# Side-chain swaps in an antibody Fv against a bacterial purine nucleoside phosphorylase

The starting design is an antibody Fv, made of heavy-chain and light-chain variable domains, modelled against a bacterial purine nucleoside phosphorylase. All structures and outcomes here are computed, so effects on binding are inferred and not measured. Residues are numbered sequentially along each chain.

Target sequence, possibly one domain of the enzyme: MIFDFSDKINQNGLKLIFSNAEESSILTKKSIVSMVQTHSTNIEMVNNKKLAYSNVDGIFSCNKNYALQVKTADCLPIFFVHEHENIFGVIHAGWKGLKNGIISKSSNLLKNHINDFNEITAFIGPSISQKNYEVKNEFIDYFGNKFIDKVEDKFFCNLKGVASSQLQKIGVKNIIDCNQCTYENNNYHSYRRNKTSKRMTGLIYYE

Starting design: VH: EVQLVESGGVLVKPGGSLKLSCAASGFTFSKYNMSWVRQTPEKRLEWVATIRSRRGKTYYTDDVKGRFTVSRDNARNNLFLQMSHLRSEDTGIYYCSRALQGDVLEFWGRGTTLTVSS VL: DIQMTQSPTSLSVSVGETVTITCRISENVRLFLAWYQQKEGKSPQLLVYAADVLEDGVPSRFSGSGSGTQYSLKINSLQSEDFGNYYCQHNYKKPWTFGGGTKVEIK

Backbone model:
């Protein structure tokens, strides 16, 4: 099943799609760049000799001939596009990546290529919602009370809110949330729902 | 070292015209958004205008729309503010500023003083 | 236009005291807030941006905090060079507006 979010970003030729198929059913003529994600903060700029990056949770490209791939099952896929420059990217952001600064590292990479973050759009793809993301109280120490909801004796973390706040702090004003919960919608793979090894495949590319 | 030096501020009668300049050095001027900010005699700060590095798109505070034009010469590292139909309320010190991340007014020049009086 | 209300308008303080300046804003500016210092006869200088990020070269006795519609600048153990005017400014949406300023002067 294909989930097409391309129209959420007003940019000609941009494709932003997800698939729940075990093997990707997404057909593109672009060379696909992939990651072996480890919940790190490691981010790479794509070069023309390498299409697979081990121990990397973020990839960026200045070349629109590449399609950038992310795998998720509840963690945040955050896509970055620029209004005019040939730079775009995707990061895999779980609670570890957010706590350890993957968004700040994305800013440091982006600053090497652009000086105006008003022209960046960040898109948060399908991921787990606060009401389904039960955590331990130590998350208050990680992210502060603002993003933690206490219901009875349980704590629930707003990872999308954490990411949005961090994106705002680096100067990104245009933040789009697809408002899709991977736990609630059974068409998405969710580790929290049933401990699945299956992953959603997200792709961003220009046609 | 980043340097911003404004010039051209003088005494002008109401209804007059004037062009302010800002000479920039110590950075790649063409890559940065640039802004004009003024400070009134009462010490209030007011954003006046911004010109983007990319495609030169311009933005103005409402008070100056149709009267002021911001422009840049990337080859000569100069920022300009062309002013017309000057009013006494335009009196102040005019600063040019270089943006951090597009919108943060990080570096400010020394200022040039405009007085609009009879 | 987003309105910015700074308090207090002025402070008379001694070296070594802790100072807090507050900026209240007419709408949520989502952390897009900066603080400036202006010493007598000088141009403004950036102290803090993004609500709590200290500009390079600014002493650690300065700190910013807040969110939404209320933000603060704190000066711990004020030094003699810290006297002057302080301004908050939002850069959330145009027009960008400044607070009215806070004069910090020697007691």
């Amino acid at each position: 099943m294909i989930f097409d979010f391309s129209d959420k970003i007003n940019q000609n030729g941009l494709k932003l799609i997800f698939s729940n198929a075990e093997e990707s059913s997404i057909l593109t003529k672009k060379s696909i760049v992939s990651m072996v994600q480890t919940h790190s903060t490691n981010i790479e700029m794509v070069n023309n000799k390498k299409l697979a990056y081990s121990n990397v949770d973020g990839i960026f490209s200045c070349n629109k001939n590449y399609a950038l791939q992310v795998k998720t099952a509840d963690c945040l896929p955050i896509f970055f596009v620029h209004e005019h420059e040939n730079i775009f990217g995707v990061i895999h952001a779980g609670w570890k990546g957010l706590k350890n600064g993957i968004i700040s590292k994305s800013s440091n990479l982006l600053k090497n290529h652009i000086n105006d973050f008003n022209e960046i759009t960040a898109f948060i793809g399908p991921s787990i919602s606060q009401k389904n993301y039960e955590v331990k109280n130590e998350f208050i120490d990680y992210f502060g009370n603002k993003f933690i909801d206490k219901v009875e004796d349980k704590f629930f973390c707003n990872l999308k809110g954490v990411a949005s706040s961090q994106l705002q702090k680096i100067g990104v004003k245009n933040i789009i949330d697809c408002n899709q919960c991977t736990y609630e919608n059974n068409n998405y793979h969710s580790y929290r729902r049933n401990k699945t090894s299956k992953r959603m495949t997200g792709l961003i590319y220009y046609e | 070292e980043v340097q911003l030096v404004e010039s051209g501020g003088v005494l002008v009668k109401p209804g007059g015209s004037l062009k302010l300049s800002c000479a920039a050095s110590g950075f790649t001027f063409s890559k940065y958004n640039m802004s004009w900010v003024r400070q009134t005699p009462e010490k209030r700060l007011e954003w006046v205008a911004t010109i983007r590095s990319r495609r030169g798109k311009t933005y103005y505070t409402d008070d100056v729309k149709g009267r002021f034009t911001v422009s840049r010469d990337n080859a000569r590292n100069n920022l300009f503010l062309q002013m017309s139909h000057l009013r006494s309320e335009d009196t102040g010190i005019y600063y040019c500023s270089r943006a951090l991340q597009g919108d943060v007014l990080e570096f400010w020049g020394r200022g040039t003083t405009l007085t609009v009086s009879s | 236009d987003i309105q910015m209300t700074q308090s207090p308008t002025s402070l008379s303080v001694s070296v070594g005291e802790t100072v807090t300046i507050t900026c209240r804003i007419s709408e949520n500016v989502r952390l897009f807030l900066a603080w400036y210092q202006q010493k007598e006869g000088k141009s403004p200088q950036l102290l803090v941006y993004a609500a709590d990020v200290l500009e390079d070269g600014v002493p650690s006795r300065f700190s910013g905090s807040g969110s939404g519609t209320q933000y603060s600048l704190k000066i711990n153990s004020l030094q003699s060079e810290d006297f002057g005017n302080y301004y908050c400014q939002h850069n959330y949406k145009k027009p960008w507006t400044f607070g009215g300023g806070t004069k910090v002067e020697i007691k």

The heavy chain sits over the target stretch from K111 to E119. Heavy-chain K31, Y32 and G102 gather around target N115, while heavy-chain N33 and R52 meet target D116, and heavy-chain R54 reaches target H84 and E85. The light chain covers target Q168 to K173, where light-chain D52 forms a salt bridge with target K169. Heavy-chain Q101 and D103, in CDR-H3, span both stretches.

Each trial is built on the running best, initially the starting design, and compared with it.

## 1. Heavy-chain S53A and Q101P

Heavy-chain S53, in CDR-H2, has no lasting contact with the target. Heavy-chain Q101 rests against target K111, makes a backbone-to-backbone hydrogen bond with target F117, and bonds to the backbone of target I170.

The variant is a poorer predicted binder and is set aside. It cannot be placed reliably on the target. Q101P is the likelier cause, since it alters a well-connected residue, but this pair does not separate the swaps.

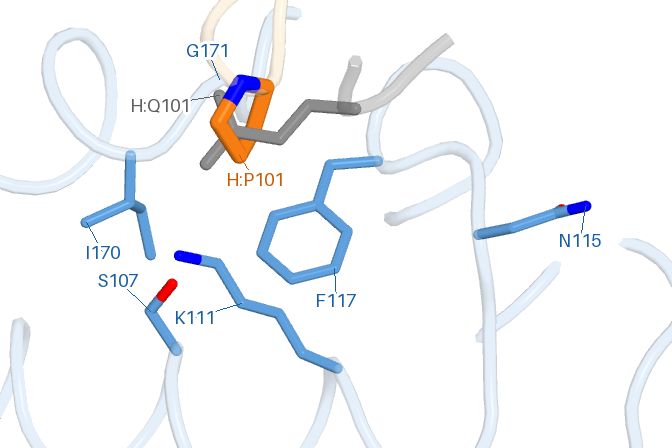
Heavy-chain Q101P near target K111, F117 and I170, with the old side chain gray, the new one orange and target residues blue. Throughout, dashed lines are the polar contacts of just the one model drawn; the discussion ignores those that don't recur across predictions.

## 2. Heavy-chain Q101P

Here proline alone replaces heavy-chain Q101, the residue touching target K111, F117 and I170.

The modelled interface deteriorates, again with no dependable pose, and the swap is dropped. Q101P is therefore unfavorable by itself. Proline has neither a backbone NH nor a side-chain amide, and its ring restricts the backbone, so it probably cannot reproduce glutamine's hydrogen bonds.

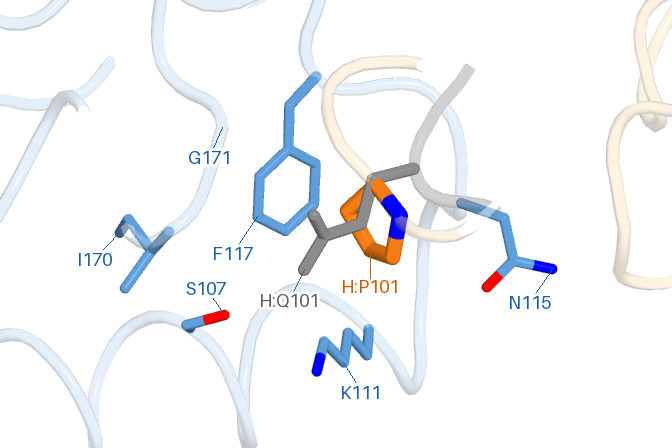
Heavy-chain Q101P with target K111, N115, F117 and I170.

## 3. Heavy-chain A99L and Q101P

Heavy-chain A99, near the start of CDR-H3, makes no persistent target contact. Its swap to leucine accompanies proline in place of Q101 and its bonds to target F117 and I170.

The result is a poorer predicted binder, and the starting design remains the running best. No clear pose emerges. The proline could account for this, leaving the effect of leucine unknown.

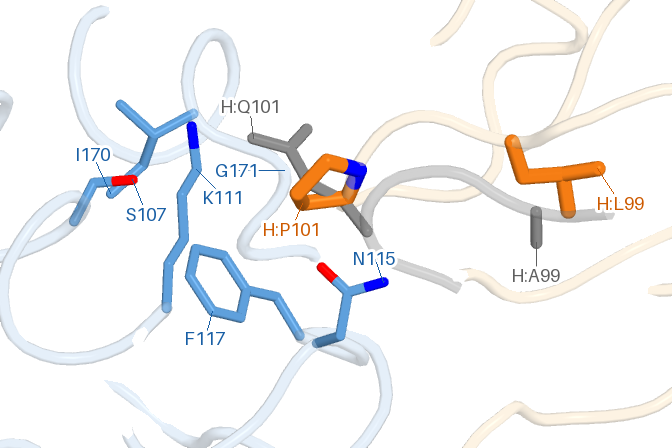
Heavy-chain A99L and Q101P beside target K111, F117 and I170.

## 4. Light-chain N91W

Light-chain N91, in CDR-L3, hydrogen-bonds through its backbone to target K173.

With tryptophan here, the modelled interface deteriorates, and the swap is not kept. The placement of the Fv becomes uncertain. A backbone bond needs no particular side chain, so the effect may be indirect, with the broad double ring of tryptophan displacing nearby loops.

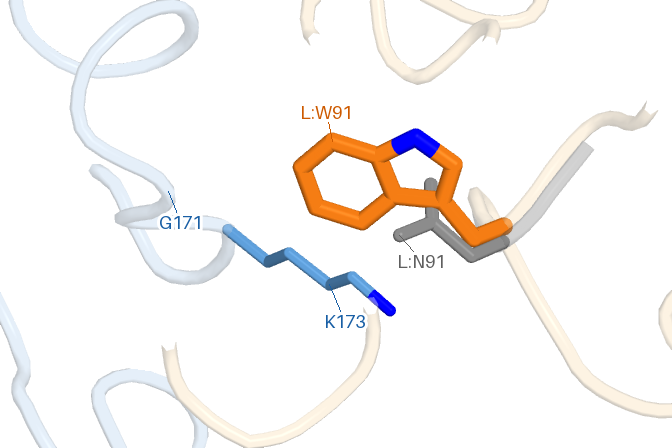
Light-chain N91W next to target G171 and K173.

## 5. Heavy-chain K31R and light-chain N91Y

Both old residues bond through their backbones: heavy-chain K31, in CDR-H1, to target N115, and light-chain N91 to target K173.

This pair gives a much better predicted binder and becomes the running best. Heavy-chain R31 hydrogen-bonds to target N115 and lies against it, while light-chain Y91 preserves the backbone bond to target K173. Elsewhere, light-chain L31 gains contact with target S165, and heavy-chain Q101 leaves target K111.

Arginine keeps lysine's charge but offers a flat group with more hydrogen-bond donors, which may suit an asparagine partner. Light-chain position 91 evidently accommodates an aromatic ring, suggesting that tryptophan's difficulty is its particular size or shape. The gain cannot be assigned to either swap alone.

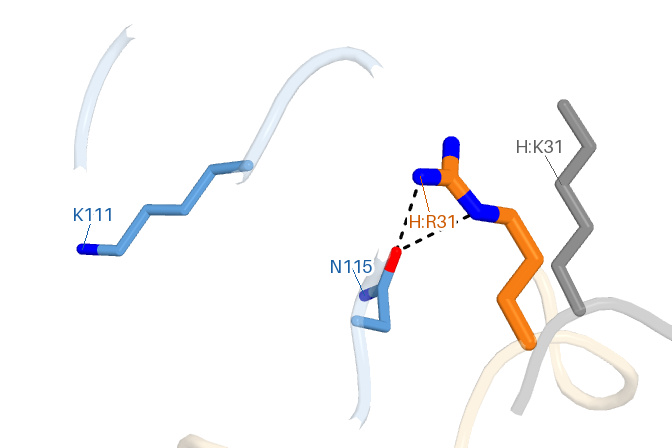
Heavy-chain K31R with target K111 and N115.

## 6. Heavy-chain R52K and R54S

In CDR-H2, heavy-chain R52 forms salt bridges with target D116 and E119 and presses against E119. Heavy-chain R54 lies against target H84 and E119 and pairs its charge with target E85 and E119.

The modelled interface improves greatly, and both swaps are carried forward. Heavy-chain K52 retains the salt bridges to target D116 and E119, and heavy-chain S54 hydrogen-bonds to E119. Heavy-chain R55 now settles against target H84, and light-chain R30 bonds to the backbone of target K173.

The predicted gain comes despite the loss of position 54's salt bridges. Perhaps neighboring arginines crowd and repel one another, and a lysine with a small polar neighbor fits this acidic patch more easily. The individual contributions are unresolved.

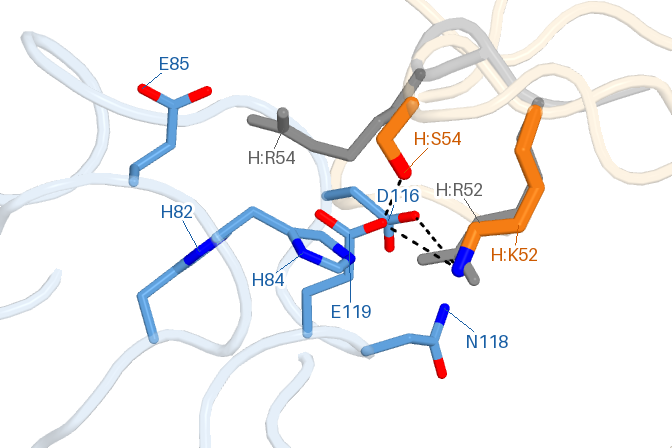
Heavy-chain R52K and R54S facing target H84, E85, D116 and E119.

## 7. Heavy-chain S53A and Q101P

In the running best, heavy-chain S53 still has no regular target partner. Heavy-chain Q101 bonds to the backbones of target F117, K169 and I170 and nestles against I170 and G171.

The variant is a much poorer predicted binder and is discarded. Heavy-chain A53 makes no lasting contact either. Heavy-chain P101 leans on target K111, N115 and F117 without any of glutamine's hydrogen bonds. Heavy-chain Y32 and G102 lose their contacts with target N115, and heavy-chain S54 loses its bond to target E119. Proline thus appears to disturb its neighbors too, and its packing seems a weak substitute for the lost bonds.

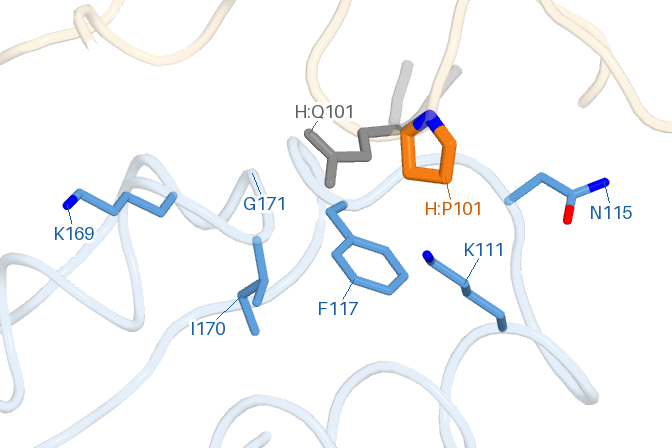
Heavy-chain Q101P among target N115, F117, K169 and I170.

## 8. Heavy-chain Q101P and light-chain V53I

Light-chain V53, in CDR-L2, only grazes target K169. It becomes isoleucine, while proline replaces heavy-chain Q101, which bonds to the backbones of target F117, K169 and I170.

The modelled interface deteriorates sharply, and neither swap is retained. The Fv finds no convincing position. This agrees with the earlier proline variants and says little about isoleucine.

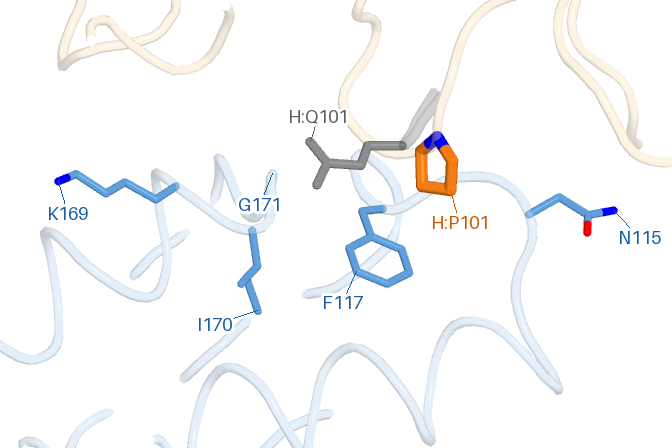
Heavy-chain Q101P alongside target F117, K169, I170 and G171.

## 9. Heavy-chain D103N and light-chain L31I

Heavy-chain D103 hydrogen-bonds to target N118 and forms a salt bridge with target K173. Light-chain L31, in CDR-L1, rests on target S165.

Together the swaps make a poorer predicted binder, leaving the running best unchanged. Heavy-chain N103 just brushes target N118 and has no salt bridge, while light-chain I31 lies against target Q168 and K169. Heavy-chain R31 gains a bond to the backbone of target K111. Heavy-chain Q101 shifts onto target K111 and F117, giving up its bonds to K169 and I170, and heavy-chain S54 lets go of target E119.

Removing the negative charge opposite target K173 plausibly loosens CDR-H3, although the altered branching at light-chain position 31 could also shift the fit.

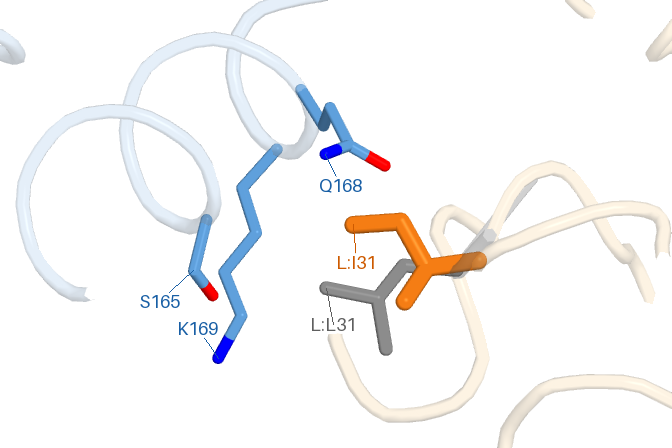
Light-chain L31I with target S165, Q168 and K169.

## 10. Heavy-chain Y32N and Q101P

Heavy-chain Y32, in CDR-H1, lies against target N115. Heavy-chain Q101 links the backbone of target F117 with those of K169 and I170.

A much poorer predicted binder results, and it is not taken further. No trustworthy pose is obtained. Asparagine removes an aromatic surface beside target N115, but any cost is masked by the accompanying proline.

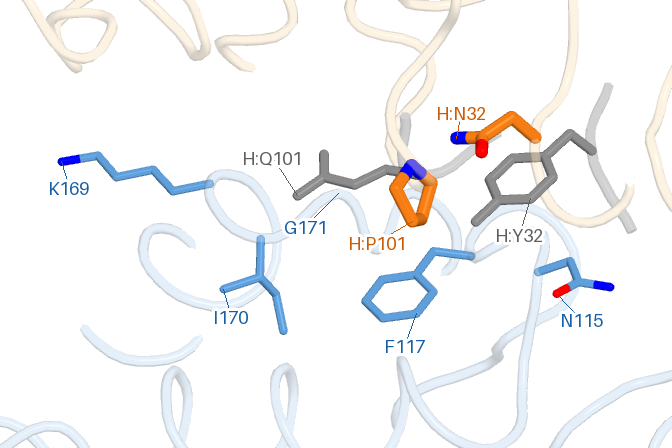
Heavy-chain Y32N and Q101P near target N115, F117 and I170.

## 11. Heavy-chain D103Y and light-chain Y92R

Both positions meet target K173: heavy-chain D103 through a salt bridge, and light-chain Y92 through a backbone hydrogen bond. D103 also bonds to target N118.

The modelled interface deteriorates severely, so the running best stands. The variant has no well-defined pose. One swap replaces the lysine's acidic partner with a bulky ring, and the other adds positive charge nearby. Either could make the surroundings of target K173 less favorable.

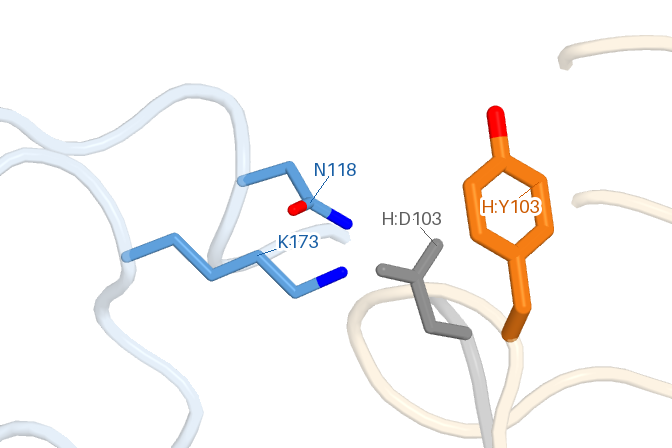
Heavy-chain D103Y, with the variant laid onto the earlier design's pose, beside target N118 and K173.

## 12. Heavy-chain N33R and K52R

Heavy-chain N33 hydrogen-bonds to target D116, and heavy-chain K52 forms salt bridges with target D116 and E119.

The pair yields a far poorer predicted binder and is rejected. Its position on the target is unresolved. Arginine at heavy-chain position 52 allows a defined interface in earlier designs, so suspicion falls on N33R or the combination. Although opposite in charge to target D116, two arginines may be too bulky to share that space.

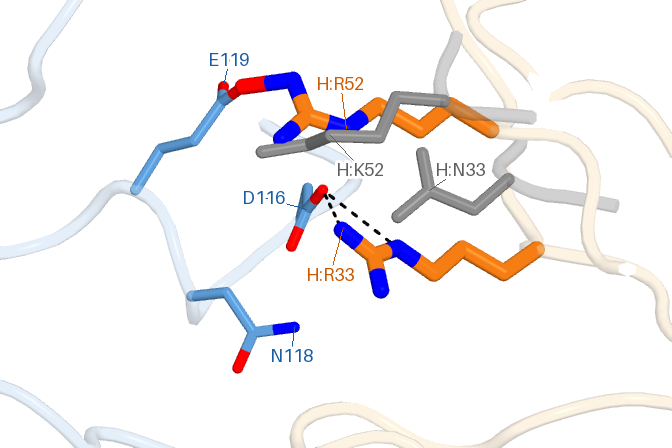
Heavy-chain N33R and K52R facing target D116, N118 and E119.

## 13. Light-chain R30G

Light-chain R30, in CDR-L1, hydrogen-bonds to the backbone of target K173. Glycine removes its side chain entirely.

The modelled interface improves, and this variant becomes the running best. Light-chain G30 touches target Q168 only lightly, but its neighbor L31 gains a backbone hydrogen bond to Q168. Glycine's flexibility may let the loop settle closer, and removing a positive charge near target K169 and K173 may also help.

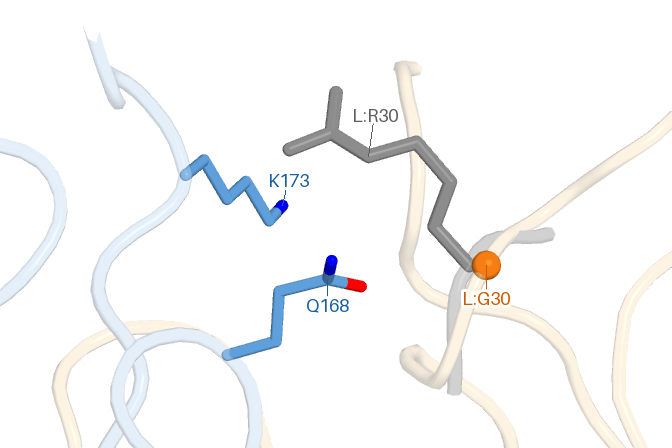
Light-chain R30G with target Q168 and K173.

## 14. Light-chain F32M and Y92F

Light-chain F32 sits against target Q168 and K173, and light-chain Y92 bonds through its backbone to K173.

This variant is a much poorer predicted binder, and the swaps are dropped. It cannot be positioned with confidence. Flexible methionine may support the long target side chains less well than a flat ring does. Phenylalanine could in principle keep the backbone bond at position 92, but a role for the missing hydroxyl is not excluded.

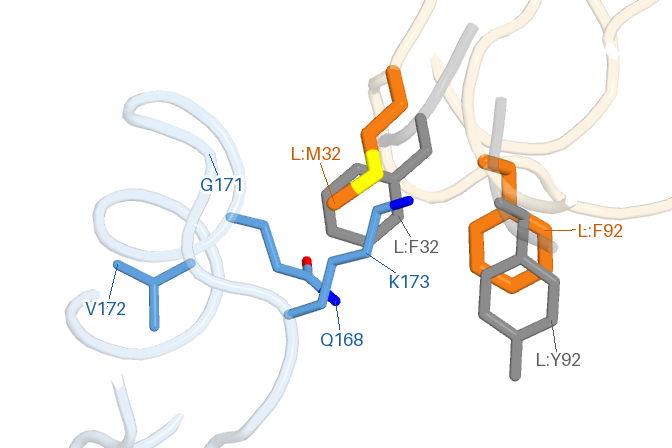
Light-chain F32M and Y92F near target Q168, G171 and K173.

## 15. Heavy-chain S54K and Q101P

Heavy-chain S54 now has only glancing contact with target H84 and E119. Heavy-chain Q101 holds its bonds to the backbones of target F117, K169 and I170.

The modelled interface deteriorates, and the running best is retained. Heavy-chain K54 forms a salt bridge with target E85, while heavy-chain P101 rests on target N115 and F117 without hydrogen bonds. Heavy-chain Y32 loses its packing on target N115, G102 loses its bond to the same residue, and heavy-chain R55 loses its bond to target H84. The new salt bridge apparently cannot offset these losses, though lysine's own effect is not isolated.

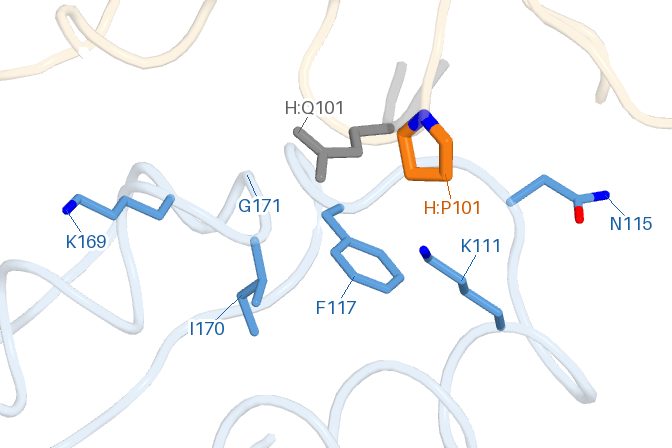
Heavy-chain Q101P with target N115, F117, K169 and I170.

## The final design

The best design overall comes from trial 13. It carries heavy-chain K31R, R52K and R54S with light-chain R30G and N91Y. It is a much better predicted binder than the starting design, and its interface is modelled with confidence.

Final sequence: VH: EVQLVESGGVLVKPGGSLKLSCAASGFTFSRYNMSWVRQTPEKRLEWVATIKSSRGKTYYTDDVKGRFTVSRDNARNNLFLQMSHLRSEDTGIYYCSRALQGDVLEFWGRGTTLTVSS VL: DIQMTQSPTSLSVSVGETVTITCRISENVGLFLAWYQQKEGKSPQLLVYAADVLEDGVPSRFSGSGSGTQYSLKINSLQSEDFGNYYCQHYYKKPWTFGGGTKVEIK

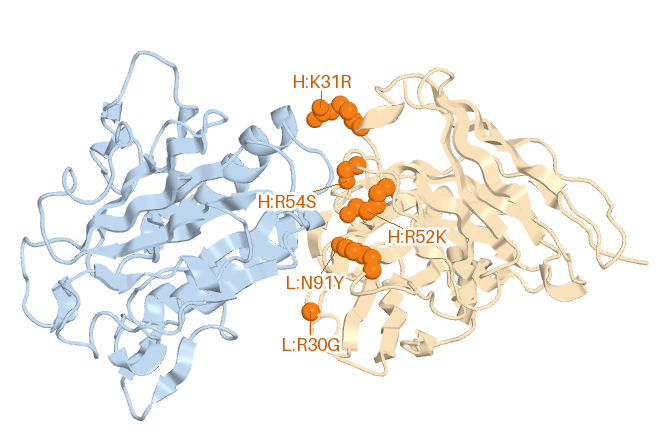
The whole final complex, with the target pale blue, the binder pale orange and side chains that differ from the start as orange spheres.

## What this target wants from a binder

The predictions favor a CDR-H3 that hydrogen-bonds to the target backbone. Glutamine at heavy-chain 101 links target F117, K169 and I170, with heavy-chain G102 bonding to target N115. An acidic side chain at heavy-chain 103 suits target N118 and K173.

Around target N115, the favored design has arginine and tyrosine at heavy-chain 31 and 32. Target D116 and E119 are met by a compact asparagine at heavy-chain 33 and lysine at 52, with a small serine at 54 and R55 against target H84.

On the light chain, the predictions favor glycine at 30, with leucine at 31 and an aromatic ring at 32 covering target Q168. Light-chain D52 complements target K169, and tyrosines at light-chain 91 and 92 present their backbones to target K173.

The clearest swaps to avoid, each unfavorable alone in the predictions, are proline at heavy-chain 101 and tryptophan at light-chain 91. Paired swaps also caution against removing the acid opposite target K173, crowding arginines around target D116, or changing light-chain F32 and Y92 together.